Researcher: What is the target, and where does the binder sit?

Modeller: It is large ribosomal subunit protein eL30 from the obscura group. The site spans helices, strands and loops, mixing hydrophobic and charged side chains. All structures and binding effects here are computed predictions, not experimental findings.

Researcher: The target sequence is: MDIFNARLAEVINSGEYFVGFNETLKAMRKGMAKLVIIADDTNVGMKADIEKQAKSKKVEVLVFAGTVQELGRACGKSFTVSCMTITDPMAAGIICSLVDGF

The starting antibody Fv, numbered sequentially along each chain, is: VH: EVQLQQFGAELVKPGASVKISCKASGYTFTKFDIDWVKQSHGKSLEWIGDIDPDDGKTVYNQKFKGKATLTVDKSSSTAYMELRSLTSEDTAIYYCARLELLVPPHWGQGTSVTVSS VL: DIVMTQSPSSLSVSAGEKVTMSCKSSQSFSIIPLFRSPFAWYQQKPGQPPKLLISGASRRQSGVPDRFTGSGSGTDFTLTISSVQAEDLAVYYCQNYRKNRITFGAGTKLELK

The predicted pose of the binder on its target:
């Protein structure tokens, strides 16, 4: 949706995000992660690790309806992104509201 | 191959308790949460709760708090559900399933619990 | 709690026909198209556990034939079988899996004439 692309672009421009599996886990452990986004085709073992940590830290997880290549492009990267995390609580809250149908 | 083994059937009297098991194999038991689902006579499916086998933390459907208790034994790769104070409304098939991002592609065959006087 | 209302409760069709069944949630899942809806479909045959067919409203599980198509958003979700075969006789359940608000529909029974 054009609205989501605009919101993601705002996050990318702000620099309040991390990309990658290890960086996402680290951000969750530090309490910095406010929202986690996982690509649809991310490895099952990685999905399990993210889900467990997100559940433990009470961080929302959304599944991006695209490949690791497509999520990488959505983040403005030339490489694949298996998952990412948004650290801005305002941006994370707005994206979750769009998911819940406000 | 991922397998969740559940046993047979339980016939129990009202007021009693029953503990049913779900033995996992073919994967690292502590890596995935185990989900429990009730299927009442007449087609209803109800989520009971899930348990993280690594640390034993549980999440329950509020409807089943006080009725169901979920536990695990890591050494035997087995999940358990205890149902207490049984009534005829607890007569159902109870499934365990392994969660992958909150949906379970792998299910046990179910344990039939019948509560009768 | 989120109520999932399935319709119709049963369907009787001829082999080869297209079948559409509906599931409506009491709360909207107005997911922007870039995210998967927390919505699933299961098939259950007599004496068997439920089989996950579709997650994320439209993602087919491995081994599920292409004739099964999930669609929908917001409150309205649909499972379509493009050409029903004898092995498709089952009860079909929808599910929302939004965190601690997991609920199932009452099911749609599919029968062949």
């Amino acid at each position: 949706m054009d609205i989501f692309n605009a919101r993601l672009a705002e996050v990318i421009n702000s620099g309040e995000y991390f990309v990658g599996f290890n960086e996402t886990l680290k951000a969750m452990r530090k309490g910095m992660a406010k929202l986690v986004i996982i690509a649809d085709d991310t490895n099952v073992g990685m999905k399990a690790d993210i889900e467990k940590q997100a559940k433990s830290k009470k961080v929302e997880v959304l599944v991006f309806a695209g490949t690791v290549q497509e999520l990488g492009r959505a983040c403005g990267k030339s490489f694949t992104v298996s998952c990412m995390t948004i650290t801005d609580p305002m941006a994370a809250g707005i994206i979750c509201s769009l998911v819940d149908g406000f | 191959e991922v397998q969740l083994q559940q046993f047979g059937a339980e016939l129990v009297k009202p007021g009693a308790s029953v503990k049913i098991s779900c033995k996992a194999s073919g994967y690292t038991f502590t890596k995935f949460d185990i989900d429990w689902v009730k299927q009442s006579h007449g087609k209803s499916l109800e989520w009971i709760g899930d348990i993280d086998p690594d640390d034993g933390k549980t999440v329950y459907n509020q409807k089943f708090k006080g009725k169901a208790t979920l536990t695990v034994d890591k050494s035997s790769s087995t999940a358990y559900m205890e149902l207490r104070s049984l009534t005829s409304e607890d007569t159902a098939i109870y499934y365990c399933a392994r969660l992958e991002l909150l949906v379970p592609p792998h299910w046990g065959q179910g344990t039939s619990v019948t509560v009768s006087s | 709690d989120i109520v999932m209302t399935q319709s119709p409760s049963s369907l009787s069709v001829s082999a080869g026909e297209k079948v559409t069944m509906s599931c409506k949630s009491s709360q909207s899942f107005s997911i922007i198209p870039l995210f998967r809806s927390p919505f699933a479909w299961y098939q259950q045959k007599p004496g068997q556990p439920p089989k996950l067919l579709i997650s994320g409203a439209s993602r087919r599980q491995s081994g599920v034939p292409d004739r099964f198509t999930g669609s929908g958003s917001g409150t309205d979700f649909t499972l379509t079988i493009s050409s029903v075969q004898a092995e498709d006789l089952a009860v079909y359940y929808c599910q929302n899996y939004r965190k601690n608000r997991i609920t199932f529909g009452a099911g749609t029974k599919l029968e062949l004439k």

Does light-chain S28T push affinity up or down?

Modeller: Neither direction, the prediction suggests. Serine and threonine at this CDR-L1 position both only graze target D100 and G101, so the added methyl seems to have little to do. The starting design remains the template, meaning the best design so far.

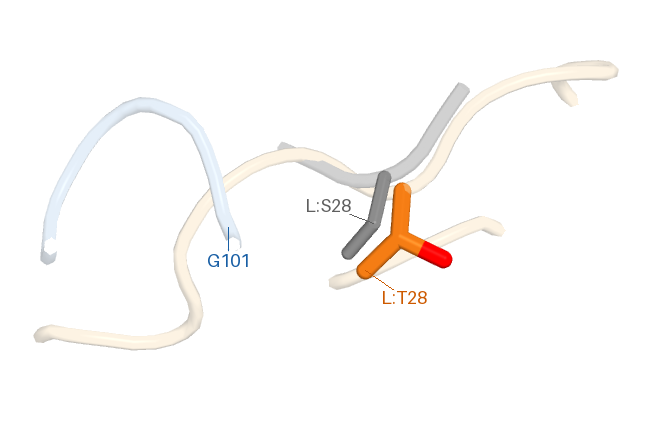
Light-chain S28T is shown with target G101, the old side chain in gray, the new in orange and the target in blue. These views use one predicted model apiece and draw its polar contacts as dashes; the text follows the consensus of the predictions, so the two can differ.

Researcher: Identify the impact of heavy-chain K57T with light-chain R36V.

Modeller: Predicted binding strength is about the same, so the template stays. In CDR-H2, threonine gives up a faint contact with target S56. In CDR-L1, valine loses arginine's salt bridge to target D40 but keeps the backbone hydrogen bond to target V63 and the packing against V63 and A65. That bridge may be dispensable, or new packing elsewhere may compensate.

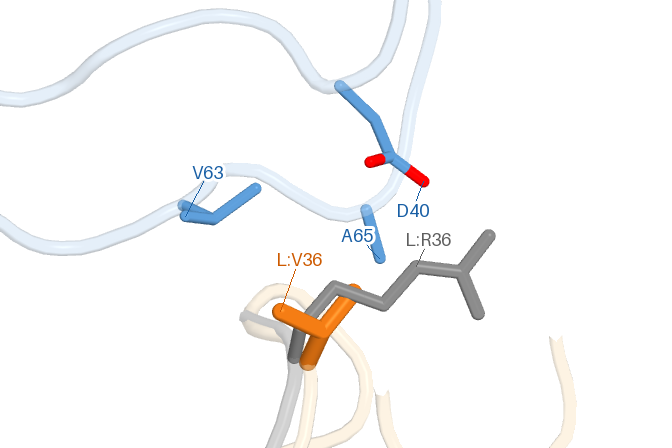
Light-chain R36V is shown with target D40, V63 and A65.

Researcher: How does a variant with heavy-chain K31D and light-chain F35V bind compared with the template?

Modeller: Far more weakly, by prediction, and it is dropped. In the template, the CDR-H1 lysine pairs with target D49, while the CDR-L1 phenylalanine lies in a hydrophobic patch including target F4, L62, F64 and V99. The variant cannot be placed reliably. Aspartate might repel target D49 and valine might be too short for the patch, but neither mutation can be blamed alone.

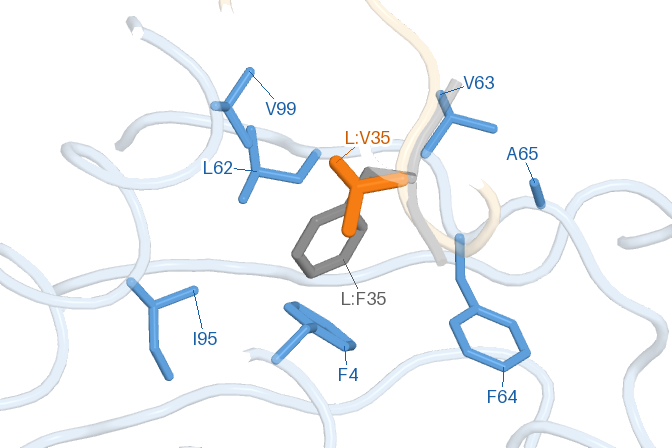
Light-chain F35V is shown with target residues including F4, L62, F64, I95 and V99.

Researcher: I'd welcome your opinion on whether light-chain S28F moves affinity up or down.

Modeller: Up, in the model, and this becomes the template. Where serine only brushed target D100 and G101, the larger ring rests against them, and light-chain S30 now meets target V99. The extra reach plausibly supplies packing that threonine could not.

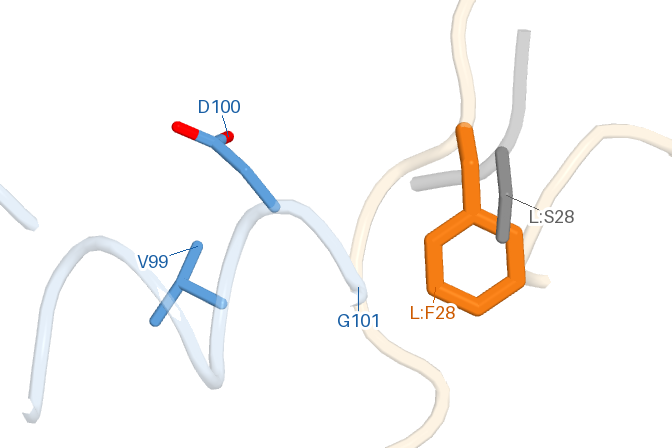
Light-chain S28F is shown with target V99, D100 and G101.

Researcher: What does light-chain F35L do to binding strength?

Modeller: Predicted strength increases, and the mutation is carried forward. Leucine keeps target F4, L62 and V99 while giving up I37, F64 and I95, so the patch apparently needs no aromatic ring. Elsewhere, heavy-chain D33 no longer sits close to the like-charged target E51. That may help, though the local contacts don't explain the gain.

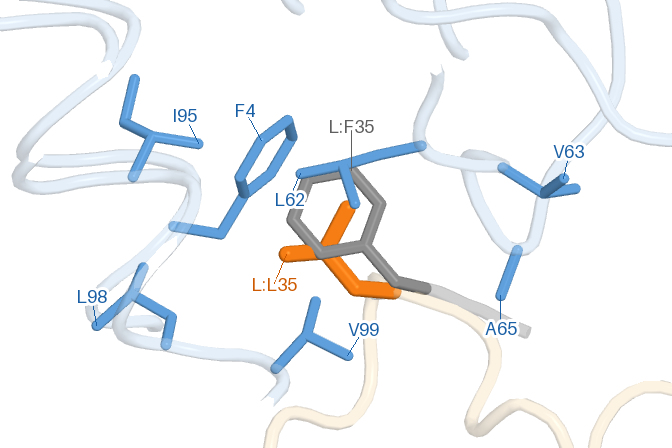
Light-chain F35L is shown with target residues including F4, L62, I95, L98 and V99.

Researcher: Describe how heavy-chain L101E compares with the template.

Modeller: It is predicted to bind far more weakly, so leucine stays. This CDR-H3 leucine lies against target K47 and E51. Glutamate gains a salt bridge to target K47 and keeps the backbone hydrogen bond to E51, but loses the packing there. Stripping water from an acid beside another acid probably costs more than the bridge repays.

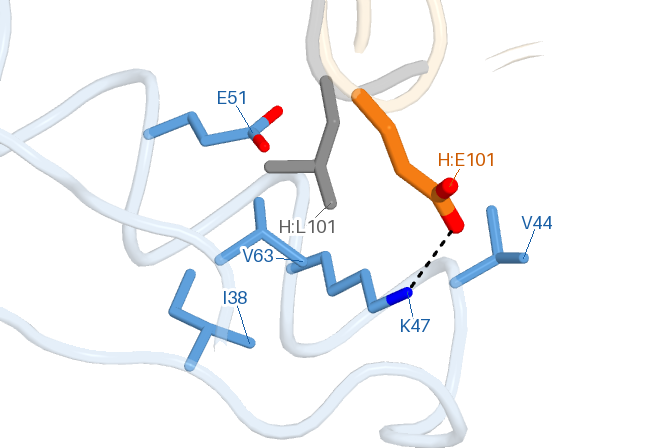
Heavy-chain L101E is shown with target I38, V44, K47, E51 and V63.

Researcher: Does light-chain I32N raise or lower affinity?

Modeller: It raises computed affinity and joins the template. This CDR-L1 position trades packing against target L98 for a hydrogen bond to target D2, while light-chain L35 picks up the L98 contact. The loop seems to gain a polar partner while still covering the hydrophobic surface.

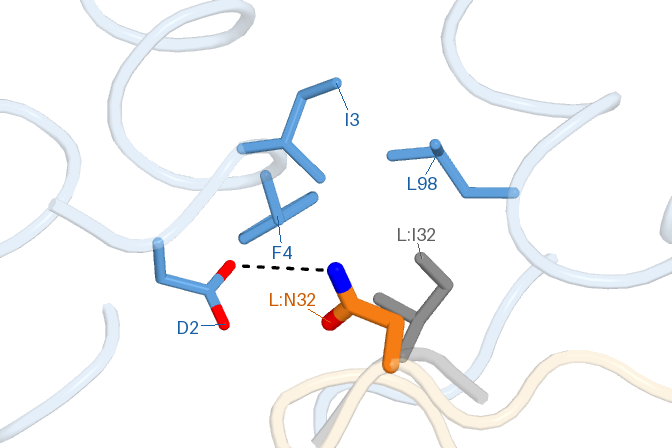
Light-chain I32N is shown with target D2, I3, F4 and L98.

Researcher: Identify the effect of heavy-chain L102I.

Modeller: Modelled binding strength decreases, and the template is unchanged. This CDR-H3 leucine makes a backbone hydrogen bond to target E51, whereas isoleucine holds no lasting contact. Branching next to the backbone may shift the loop, and new packing elsewhere apparently fails to compensate.

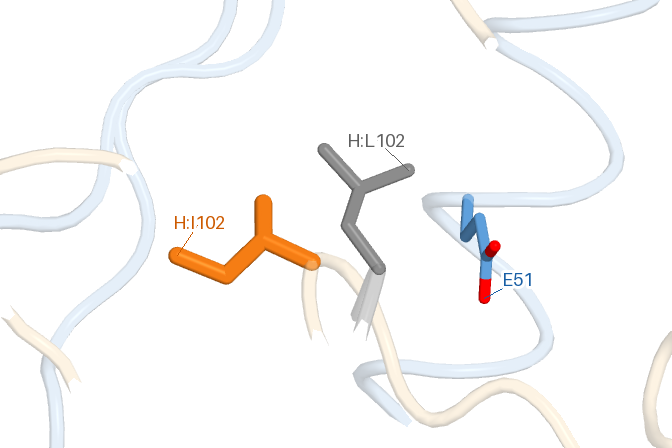
Heavy-chain L102I is shown with target E51.

Researcher: How does the light-chain R98S variant bind?

Modeller: More weakly than the template, the model says, so arginine stays. From CDR-L3 it forms salt bridges with target E60 and D100. Short, neutral serine engages neither, which likely accounts for the loss.

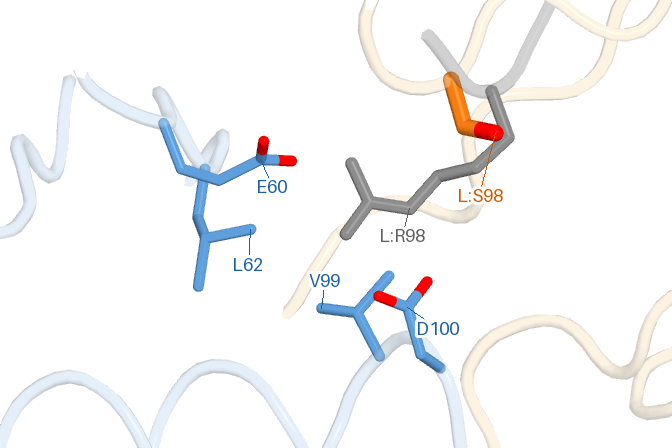
Light-chain R98S is shown with target E60, L62, V99 and D100.

Researcher: Which way does affinity go with light-chain R36K and R101N together?

Modeller: Down, by prediction, and neither is kept. Lysine preserves the salt bridge to target D40 and the backbone bond to target V63, while light-chain position 101 has no stable target contact before or after. Packing against target E51 passes from heavy-chain L101 to L102. These contacts offer no clear cause.

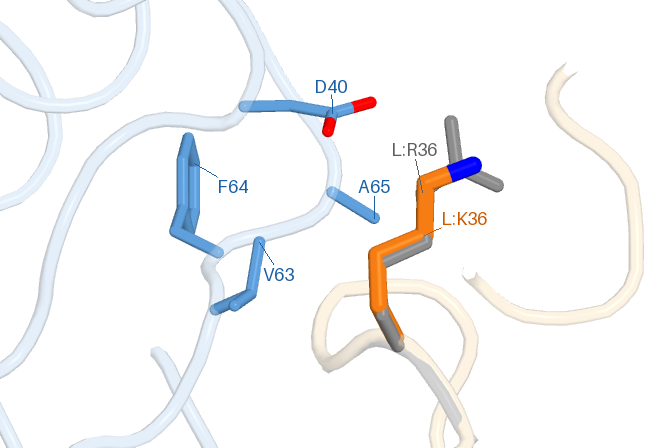
Light-chain R36K is shown with target D40, V63, F64 and A65.

Researcher: This step combines light-chain F28S and K99L. What is the impact?

Modeller: Predicted binding strength decreases, so the template stands. Reverting to serine gives up the ring's packing against target G101, and leucine in CDR-L3 removes a salt bridge to target E60. Heavy-chain D33 also loses its bridge to target K52. The earlier S28F result suggests the reversion contributes, but K99L's share is unknown.

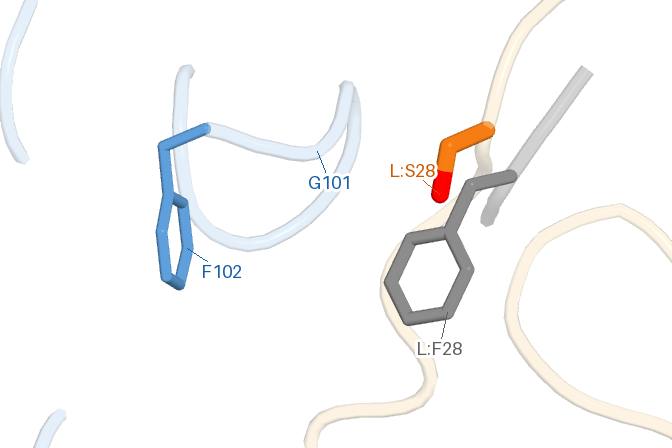
Light-chain F28S is shown with target G101 and F102.

Researcher: Describe how heavy-chain E100S with light-chain K99R compares.

Modeller: It is predicted to bind more tightly, and both enter the template. In CDR-H3, glutamate's packing against target V44 gives way to serine's hydrogen bond with target E51. The light-chain salt bridge moves from target E60 to D100. Heavy-chain L102 also settles against target I38, K47 and E51. Removing an acid may let CDR-H3 sit closer, but the credit belongs to the pair.

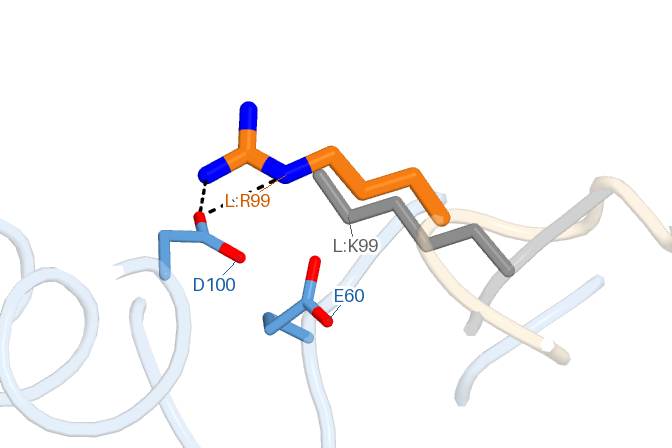
Light-chain K99R is shown with target E60 and D100.

Researcher: Does heavy-chain L102E push affinity up or down?

Modeller: Down, in the model, so leucine is retained. It nestles among target I38, K47, E51 and V61. Glutamate bridges to target K47 and touches V63, but loses the other packing and approaches the like-charged target D40. Again, a salt bridge seems a poor exchange for a hydrophobic fit.

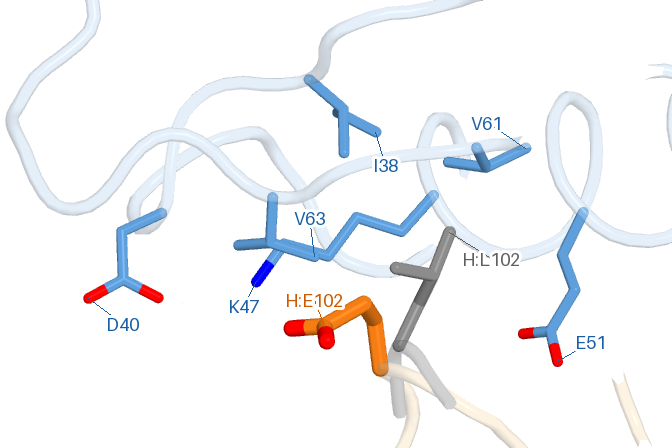
Heavy-chain L102E is shown with target I38, D40, K47, E51, V61 and V63.

Researcher: What is the impact of light-chain R59T?

Modeller: Computed binding strength is essentially unaffected, and the template stays. The CDR-L2 arginine pairs with target D40, while threonine makes no persistent contact. Light-chain R36 also pairs with that aspartate, perhaps making this bridge redundant.

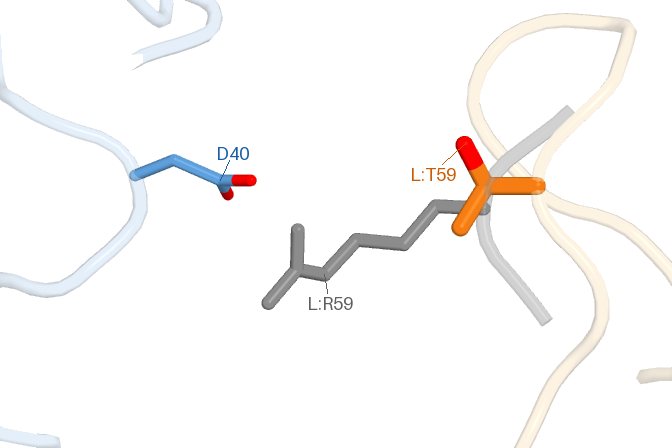
Light-chain R59T is shown with target D40.

Researcher: How does a variant with heavy-chain S100K and L102V bind?

Modeller: More weakly than the template, by prediction, and it is set aside. Lysine replaces serine's hydrogen bond to target E51 with packing and brings positive charge near target K55. Valine still meets target K47 and E51, adding V63 and a backbone bond to K47, but loses I38 and V61. Salt bridges to target K52 and E60 also break elsewhere. Either mutation could be responsible.

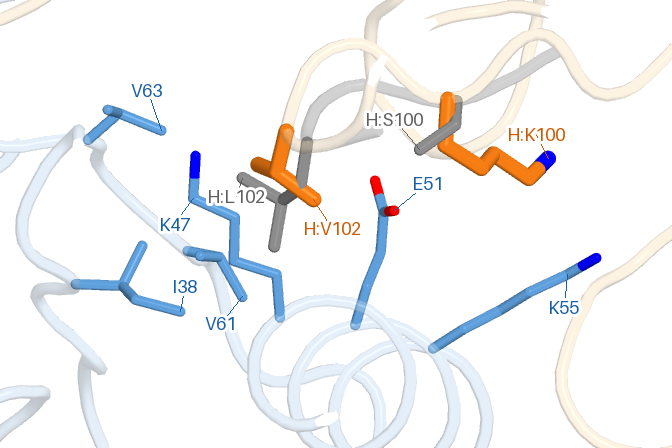
Heavy-chain S100K and L102V are shown with target I38, K47, E51, K55, V61 and V63.

Researcher: Which design is best overall?

Modeller: The one carrying heavy-chain E100S and light-chain S28F, I32N, F35L and K99R. It is predicted to be far better than the start, with a confidently modelled interface.

Its sequence is: VH: EVQLQQFGAELVKPGASVKISCKASGYTFTKFDIDWVKQSHGKSLEWIGDIDPDDGKTVYNQKFKGKATLTVDKSSSTAYMELRSLTSEDTAIYYCARLSLLVPPHWGQGTSVTVSS VL: DIVMTQSPSSLSVSAGEKVTMSCKSSQFFSINPLLRSPFAWYQQKPGQPPKLLISGASRRQSGVPDRFTGSGSGTDFTLTISSVQAEDLAVYYCQNYRRNRITFGAGTKLELK

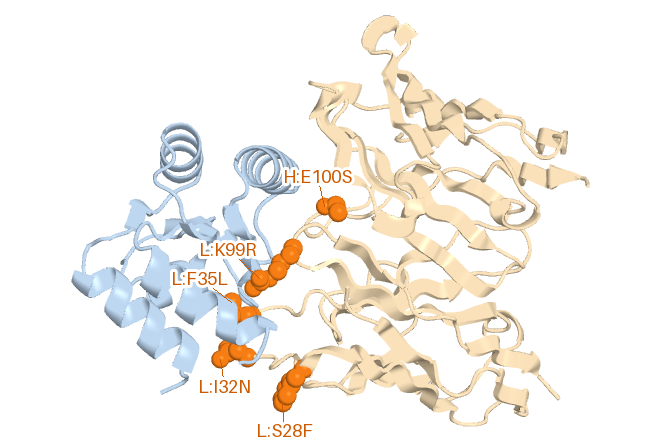
The final complex is shown with the target in pale blue, the binder in pale orange and side chains that differ from the start as orange spheres.

Researcher: What does this target want from a binder?

Modeller: In the light chain, the predictions favor leucines at 34 and 35 over the patch around target F4, with backbone bonds from 34 and 36 to target A65 and V63. They prefer phenylalanine at 28, hydrogen-bonding asparagine at 32, and arginine at 98 facing target E60 and D100. Light-chain R59 looks replaceable.

In the heavy chain, they favor leucines at 101 and 102, and a small polar serine at 100, supported only together with light-chain R99. Heavy-chain K31 pairs with target D49, and heavy-chain D33, D50 and D52 meet target K52 and K55, though no step isolates their worth. The predictions argue against acids at heavy-chain 101 or 102, even with target K47 within reach, against isoleucine at heavy-chain 102, and against combining heavy-chain D31 with light-chain V35.